Side-chain changes in an antibody against a biotin attachment protein

The target was a biotin attachment protein from Comamonadaceae, or possibly one domain of it. Its binding site consisted of loops and neighbouring strands that mixed charged, polar and hydrophobic side chains.

Target sequence: MNITLPDAAWEGVEASVEALVDRWLVQEGDTVRQCQPLATVVLVKASQDIEAPMNGRVTHILVTAGHTFHRGQPIATLERLP

Starting antibody Fv: VH: QVQLQESGPGLVKPSETLSLTCTVSGGSINRRYINWGWIRQPPGKGLEWIGSIALGGYTDYNPSLKSRVTISVDTSKNQFSLKMNSMTAADTAVYYCAREKYEPTRRPGTLAPIGIDYWGQGTLVTVSS VL: QSALTQPPSVSGAPGQRVAISCTGSSAYIGDGNSVHWYQQLPRTAPKLLIYGNDKRPSGVPDRFSGSQSGTSASLVITGLQPEDEADYFCQSEDRDTLAIVFGTGTKVTVL

Structure prediction before any mutation:
Amino acid sequence: MNITLPDAAWEGVEASVEALVDRWLVQEGDTVRQCQPLATVVLVKASQDIEAPMNGRVTHILVTAGHTFHRGQPIATLERLP
Amino acid sequence: QVQLQESGPGLVKPSETLSLTCTVSGGSINRRYINWGWIRQPPGKGLEWIGSIALGGYTDYNPSLKSRVTISVDTSKNQFSLKMNSMTAADTAVYYCAREKYEPTRRPGTLAPIGIDYWGQGTLVTVSS
Amino acid sequence: QSALTQPPSVSGAPGQRVAISCTGSSAYIGDGNSVHWYQQLPRTAPKLLIYGNDKRPSGVPDRFSGSQSGTSASLVITGLQPEDEADYFCQSEDRDTLAIVFGTGTKVTVL
Repeated sequence: MNITLPDAAWEGVEASVEALVDRWLVQEGDTVRQCQPLATVVLVKASQDIEAPMNGRVTHILVTAGHTFHRGQPIATLERLP
Repeated sequence: QVQLQESGPGLVKPSETLSLTCTVSGGSINRRYINWGWIRQPPGKGLEWIGSIALGGYTDYNPSLKSRVTISVDTSKNQFSLKMNSMTAADTAVYYCAREKYEPTRRPGTLAPIGIDYWGQGTLVTVSS
Repeated sequence: QSALTQPPSVSGAPGQRVAISCTGSSAYIGDGNSVHWYQQLPRTAPKLLIYGNDKRPSGVPDRFSGSQSGTSASLVITGLQPEDEADYFCQSEDRDTLAIVFGTGTKVTVL
């Protein structure tokens, strides 16, 4: 499963604007619980958390802290627990 | 004051499918930090977690039962359900529906389990020919 | 092999102290996993008694207390009362899968 900043957060934001990953609160290999904050991101000077949509394991961090991303761009991957 | 109530048949024939429903009252089923679970207890024995369903319809199952269990939610009826295929005499048990609660900790980025704070009264399911 | 092991039974006279152990591997106790305890009175559903190792929900008497050390957790009942005669279960989660696991259960008898 790809982790994104949900479309609702981008409402009213011009298409060329990027969000910044401020920091990761988890690392690759971590087991996470649904609703657990994974990362803090900044979009148009507003900070918000990206939360785990399900219980899972963080497989890959695709956008590291200090880097930006576009609407719909995956910033991490999560897999279901066995 | 949330209340949970199991409903469904008390007798199931071997190889058939068990279907149970839990009706939730006193609160919405569609909530953050809440999972809705099924737990069973064979007569005179211990408790076994079957699986849980969370906001958005995501499910987790006991690995030993996963191949034959499906948990689903009907938000319009404030209910969640259990289906368990291929029932045998070993599946005879009291079946409980349950609410699992979590809450944020003082450390950002963590959630603490609060345990199962509400249980249904339980329904006995007997598997017999 | 059960994930969480409890003694099958313990007993005490009214007013005495009893303790129930719950022992597992580090996958279940002692690596950030919380232990919860449930009381099950005869022919009733379990009731949450202790959560987060040592916390009591509202309405649970303070004669019930919990603790965790190493790969073991403990439930202590002081001032034992006849209504405490019940089955007691510990519960945790697998560290890696978050699967819910229950202890083998302990019957408390009040003499």

Numbering runs sequentially along each chain, without an antibody numbering scheme. However plausible they seem, all structures and binding effects here were computed, not measured.

In the starting model, target R33 formed a salt bridge with light-chain E93 and lay against heavy-chain Y102, heavy-chain L111 and light-chain L98. Heavy-chain R32 paired with target E51. Each candidate was built from and compared with the parent sequence, meaning the best design up to that point.

1. Heavy-chain L55W and Y102R were expected to weaken the complex greatly. In CDR-H2, L55 had hydrogen-bonded to target Q34 through its backbone, while Y102 in CDR-H3 had rested against and hydrogen-bonded to target R33. The candidate could not be placed reliably. Arginine facing arginine may have been repulsive, though the bulky tryptophan could also have contributed.

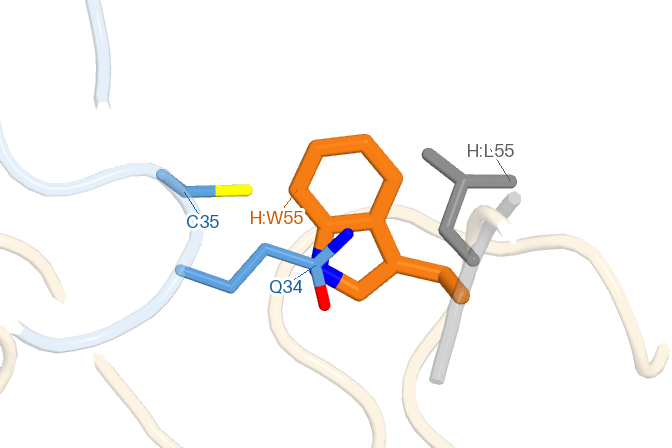
Heavy-chain L55W overlaid on the parent pose near target Q34 and C35, with the old side chain gray, the new one orange and target residues blue. Only one of the repeated predictions is pictured each time, with dashes for its possible hydrogen bonds; the text counts only contacts that most of the models share.

2. The binder was altered by heavy-chain L55N and Y58W, both in CDR-H2, and its predicted grip loosened sharply. Y58 had covered target M1 and M54, near the backbone bond from L55. No dependable binding mode emerged. Tryptophan keeps aromatic character, but its larger ring may have fitted the methionines poorly.

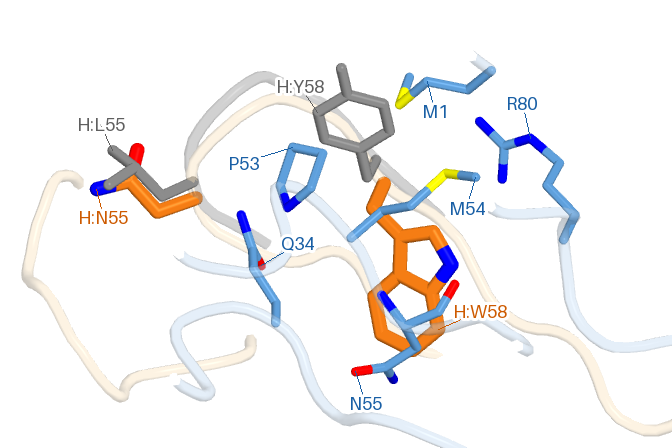
Heavy-chain L55N and Y58W overlaid on the parent pose near target M1, Q34 and M54.

3. What heavy-chain Y33W and light-chain L98I produced was much weaker predicted binding. Y33 in CDR-H1 had leaned on target C35, and L98 in CDR-L3 had nestled among target T31, R33, N55 and L81. The new arrangement was uncertain. Isoleucine branches closer to the backbone than leucine, which might matter in such close surroundings.

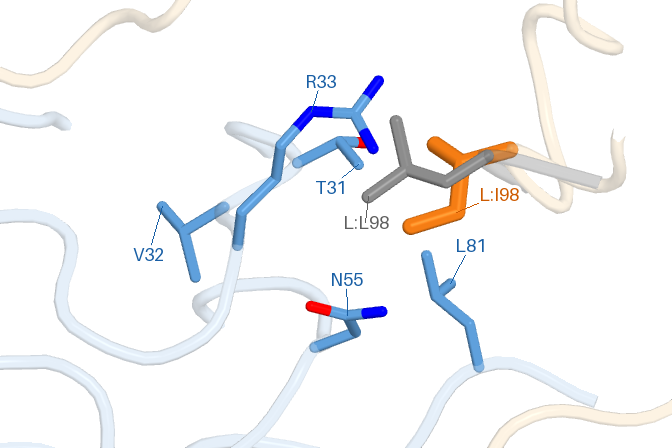
Light-chain L98I beside target T31, R33, N55 and L81.

4. The heavy-chain Y102G and light-chain R95L candidate was predicted to lose much of its affinity, and it found no convincing placement. R95 in CDR-L3 had only grazed target T31. Glycine removed both the ring and the hydroxyl available to target R33, making it the likelier cause.

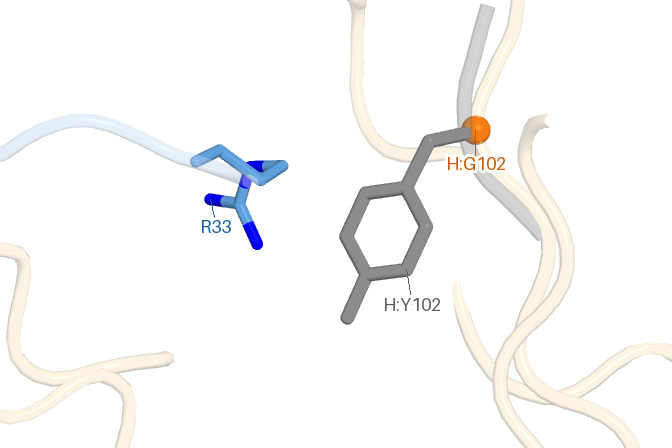
Heavy-chain Y102G overlaid on the parent pose at target R33.

5. According to the structural model, heavy-chain G109F and light-chain T97L greatly decreased binding. The backbone of G109 in CDR-H3 had hydrogen-bonded to target Q36, and T97 in CDR-L3 had sat against target P82. The pose became unreliable, perhaps because both replacements demanded more room.

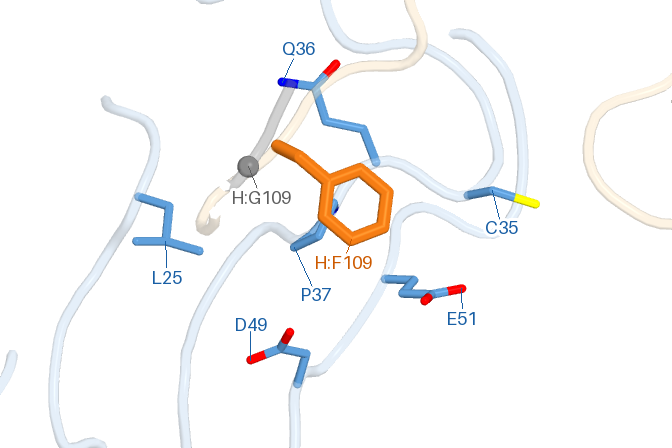
Heavy-chain G109F overlaid on the parent pose near target C35, Q36 and P37.

6. With heavy-chain T59I and light-chain D96G, predicted affinity fell far below that of the parent sequence. T59 in CDR-H2 had hydrogen-bonded to target R80, and D96 in CDR-L3 to target T31. Both bonds used the backbone and could in principle survive substitution, so the contacts did not explain why no trustworthy complex formed.

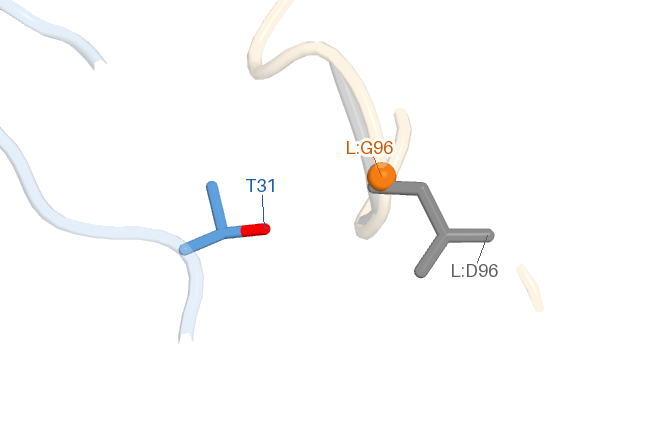
Light-chain D96G beside target T31.

7. Light-chain E93D and D96L, both in CDR-L3, were expected to weaken the complex. The antibody adopted a different pose, in which D93 had no lasting contact and L96, no longer bonded to target T31, merely brushed target G12. Aspartate keeps glutamate's charge but is one carbon shorter, perhaps too short for the salt bridge to target R33.

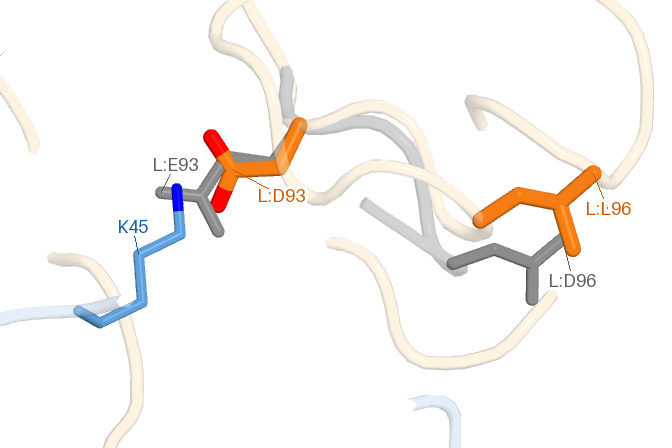
Light-chain E93D and D96L near target K45, with the parent overlaid on the new pose.

8. Heavy-chain Y33W and L55D loosened the modelled grip considerably. These positions had met the adjacent target residues C35 and Q34, and the candidate had no well-defined pose. A larger ring or a new charge could have disturbed that loop, but the effects were inseparable.

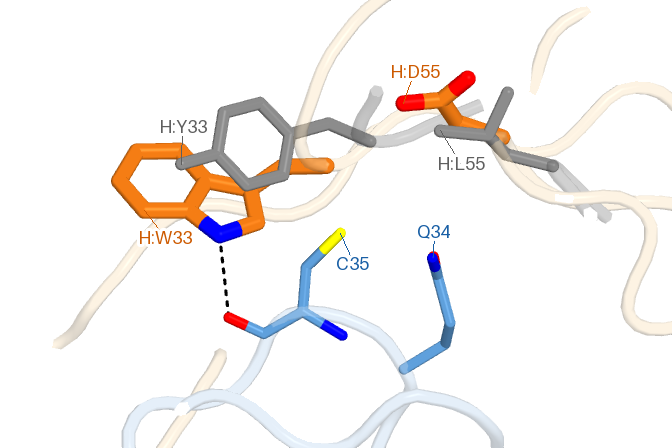
Heavy-chain Y33W and L55D beside target Q34 and C35.

9. Heavy-chain Y33K with light-chain R95L gave far weaker predicted binding. A flexible, charged chain replaced the ring at target C35, and leucine replaced the arginine skimming target T31. No reliable complex was obtained. R95L had also appeared in candidate 4, so it might have mattered more than its faint contact suggested.

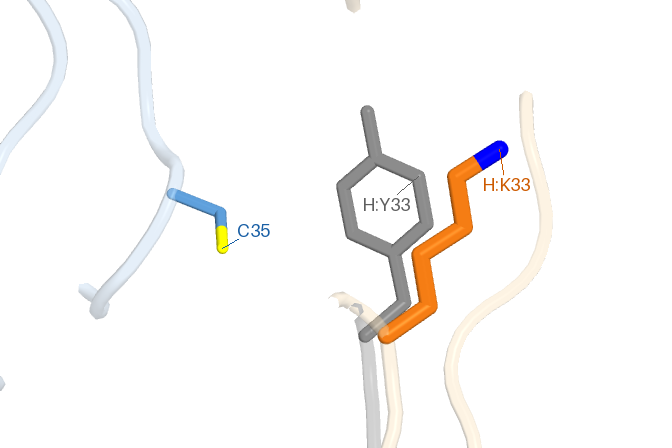
Heavy-chain Y33K overlaid on the parent pose at target C35.

10. The heavy-chain Y58R and light-chain D96W candidate suffered a large predicted loss of affinity, and its placement was unresolved. Arginine was plausibly a poor substitute for the ring covering target M1 and M54. Tryptophan meanwhile added bulk where D96 had bonded to target T31.

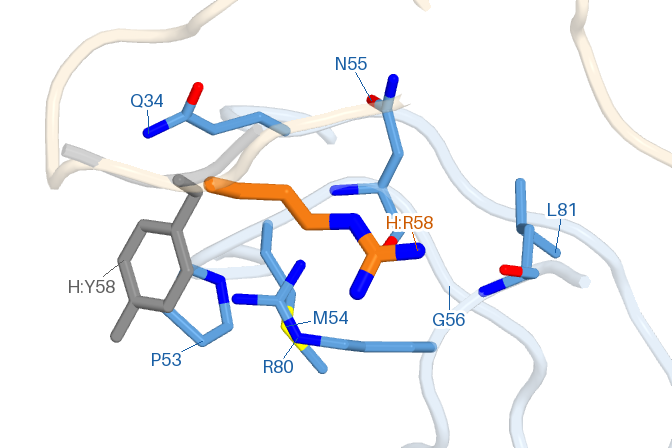
Heavy-chain Y58R overlaid on the parent pose near target P53, M54 and R80.

11. In the model, heavy-chain Y33E and D60L decreased binding markedly. Glutamate put a negative charge beside target C35, and leucine's side chain could not supply the hydrogen bond that D60 in CDR-H2 had made to target N55. With the pose in doubt, either change could have been responsible.

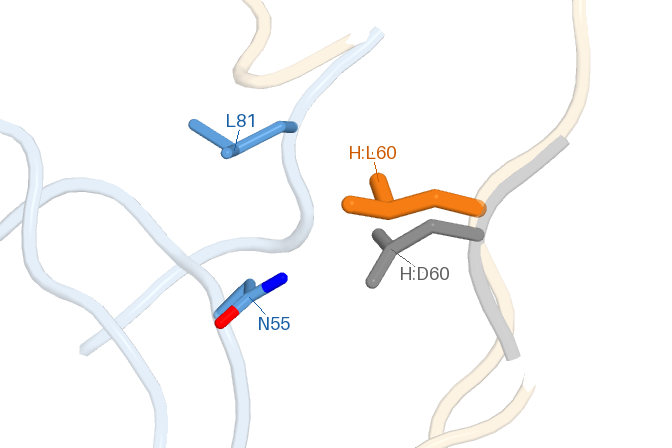
Heavy-chain D60L overlaid on the parent pose near target N55 and L81.

12. With heavy-chain P108R and light-chain D31P, predicted affinity improved over the parent sequence. P108 in CDR-H3 had made no lasting contact, whereas arginine reached target D49 and formed a salt bridge. Position 31 in CDR-L1 stayed clear of the target, and heavy-chain Y102 lost its hydrogen bond to target R33. The new charge pair was the likeliest benefit, although it was not tested alone. Both changes entered the parent sequence.

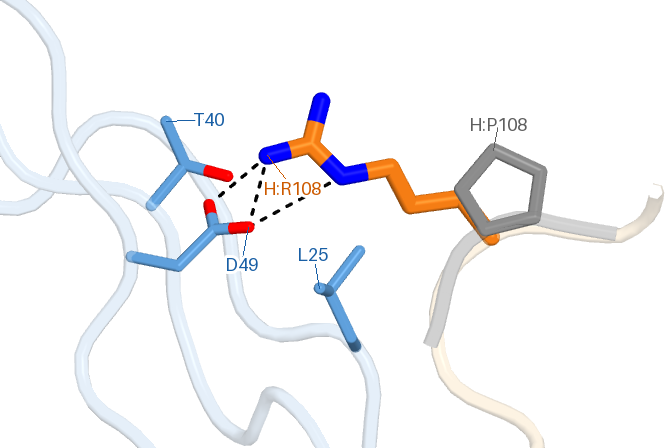
Heavy-chain P108R beside target L25, T40 and D49.

13. Heavy-chain T110P and light-chain D96R were expected to weaken the complex greatly. The pose shifted, and position 110 in CDR-H3, previously free of the target, grazed target K45 and A46. R96 lost the backbone bonds that D96 had made to target T31 and R57. Placing a positive charge near that arginine may have been unfavourable.

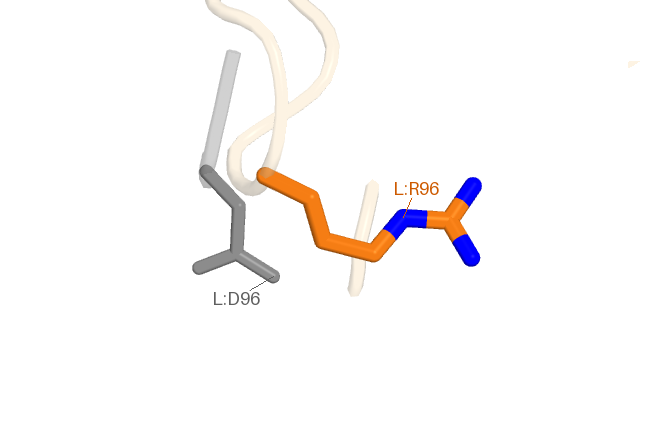
Light-chain D96R, with the parent overlaid on the new pose and no target residue close enough to draw.

14. Heavy-chain A54V and G109T loosened the predicted grip substantially. In CDR-H2, valine pressed against target Q34, which alanine had only brushed. However, T109 lost glycine's backbone bond to target Q36, and heavy-chain R32 lost its contact with target C35. As with G109F, a side chain at this position may have distorted the loop.

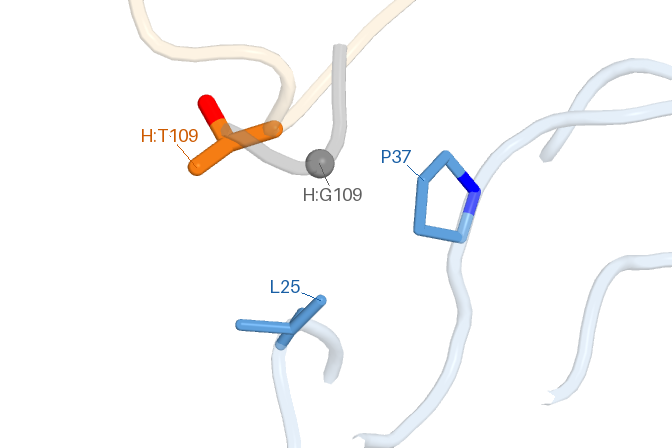
Heavy-chain G109T near target L25 and P37.

15. What heavy-chain Y33K and T110P produced was tighter predicted binding. Lysine kept the contact with target C35, presumably through its hydrocarbon stem, and proline lightly touched target Q36. Heavy-chain R108 settled against target P37 and D49, although light-chain D96 lost its bond to target T31. Proline may have stiffened CDR-H3 in a useful shape. Both changes had appeared in poorer candidates, so context evidently mattered, and both were now carried forward.

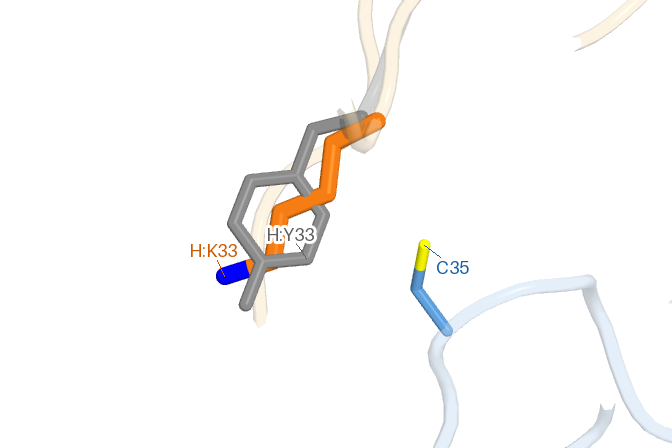
Heavy-chain Y33K beside target C35.

16. The light-chain T97A and L98Y candidate was predicted to lose a great deal of affinity and could not be positioned with confidence. Alanine offered less surface to target P82, while tyrosine may have overfilled leucine's niche among target T31, R33, N55 and L81.

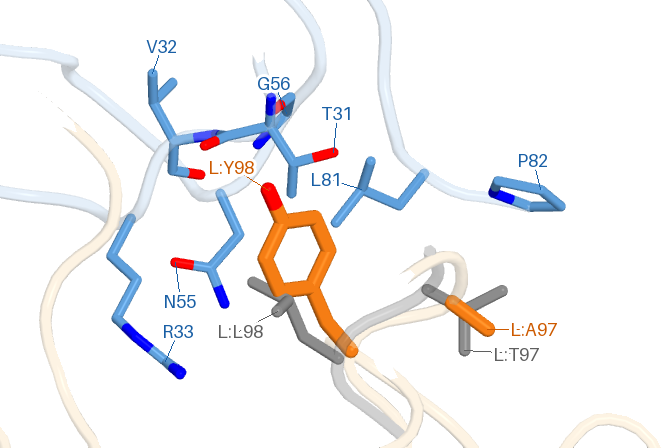
Light-chain T97A and L98Y overlaid on the parent pose near target R33, L81 and P82.

17. According to the model, heavy-chain K33Y and P110Y decreased binding. The tyrosines kept the respective contacts with target C35 and Q36. Hydrogen bonds formed from heavy-chain R108 to target T40, heavy-chain G109 to target Q36 and light-chain D96 to target T31, but R108 no longer lay snugly against target P37 and D49. That close fit may have been worth more than the added bonds.

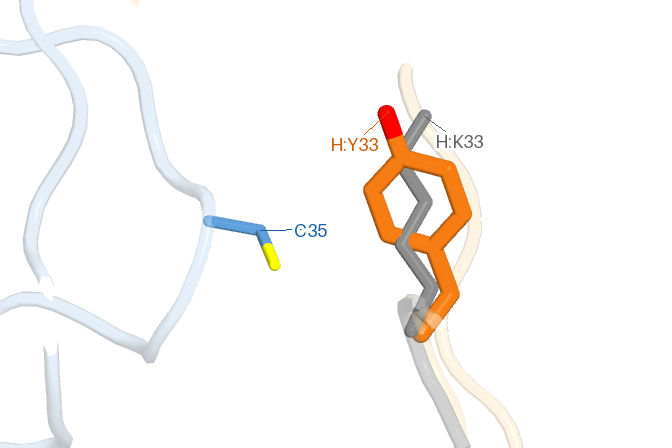
Heavy-chain K33Y beside target C35.

18. With heavy-chain A112S and light-chain D96S, predicted affinity stayed about level with the parent sequence. Position 112 in CDR-H3 made no lasting contact either way. S96 exchanged aspartate's faint contacts with target T31 and L81 for a backbone bond to target R57, suggesting that the negative charge was dispensable here. The changes were not kept.

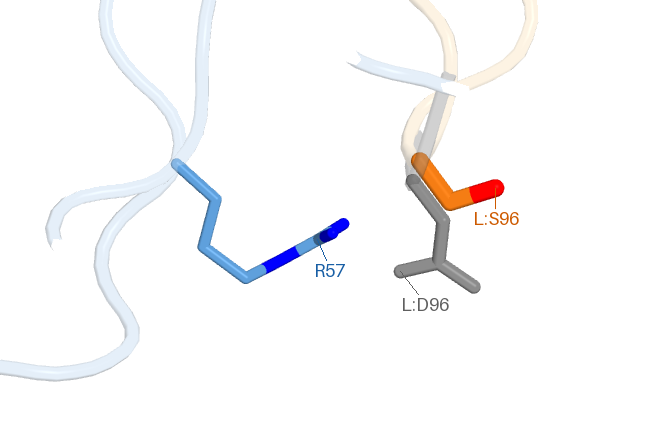
Light-chain D96S beside target R57.

The best design was candidate 15, predicted to bind far better than the start, with a confidently modelled interface. It carried heavy-chain Y33K, P108R and T110P, and light-chain D31P.

Final sequence: VH: QVQLQESGPGLVKPSETLSLTCTVSGGSINRRKINWGWIRQPPGKGLEWIGSIALGGYTDYNPSLKSRVTISVDTSKNQFSLKMNSMTAADTAVYYCAREKYEPTRRRGPLAPIGIDYWGQGTLVTVSS VL: QSALTQPPSVSGAPGQRVAISCTGSSAYIGPGNSVHWYQQLPRTAPKLLIYGNDKRPSGVPDRFSGSQSGTSASLVITGLQPEDEADYFCQSEDRDTLAIVFGTGTKVTVL

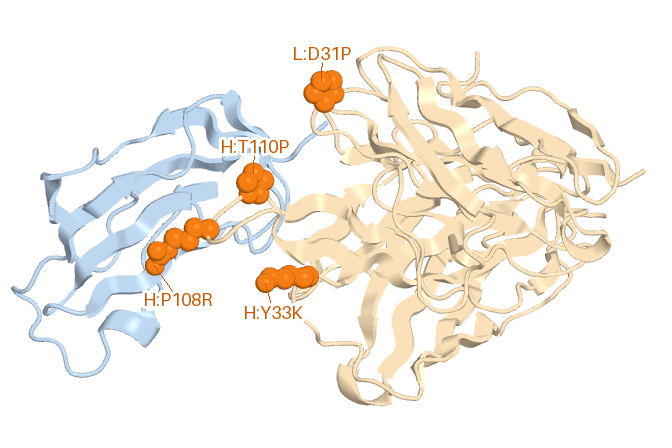
The final complex, with the target pale blue, the antibody pale orange and side chains differing from the start shown as orange spheres.

Because changes came in pairs, preferences at single positions remain inferences. The predictions favoured surrounding target R33 with a full-length glutamate at light-chain 93, tyrosine at heavy-chain 102 and leucines at heavy-chain 111 and light-chain 98. They also favoured arginines at heavy-chain 32 and 108 opposite target E51 and D49, even though the latter came close to the like charge of target R23.

Elsewhere, the preferred heavy chain kept Y58 over the target methionines, D60 bonded to target N55, and L55 and T59 making backbone bonds. Lysine at 33 together with proline at 110 suited the region around target C35 and Q36, while light-chain T97 covered target P82. The predictions argued against replacing heavy-chain G109, reshaping light-chain L98, placing large side chains at light-chain 96, or trading a close fit for extra hydrogen bonds.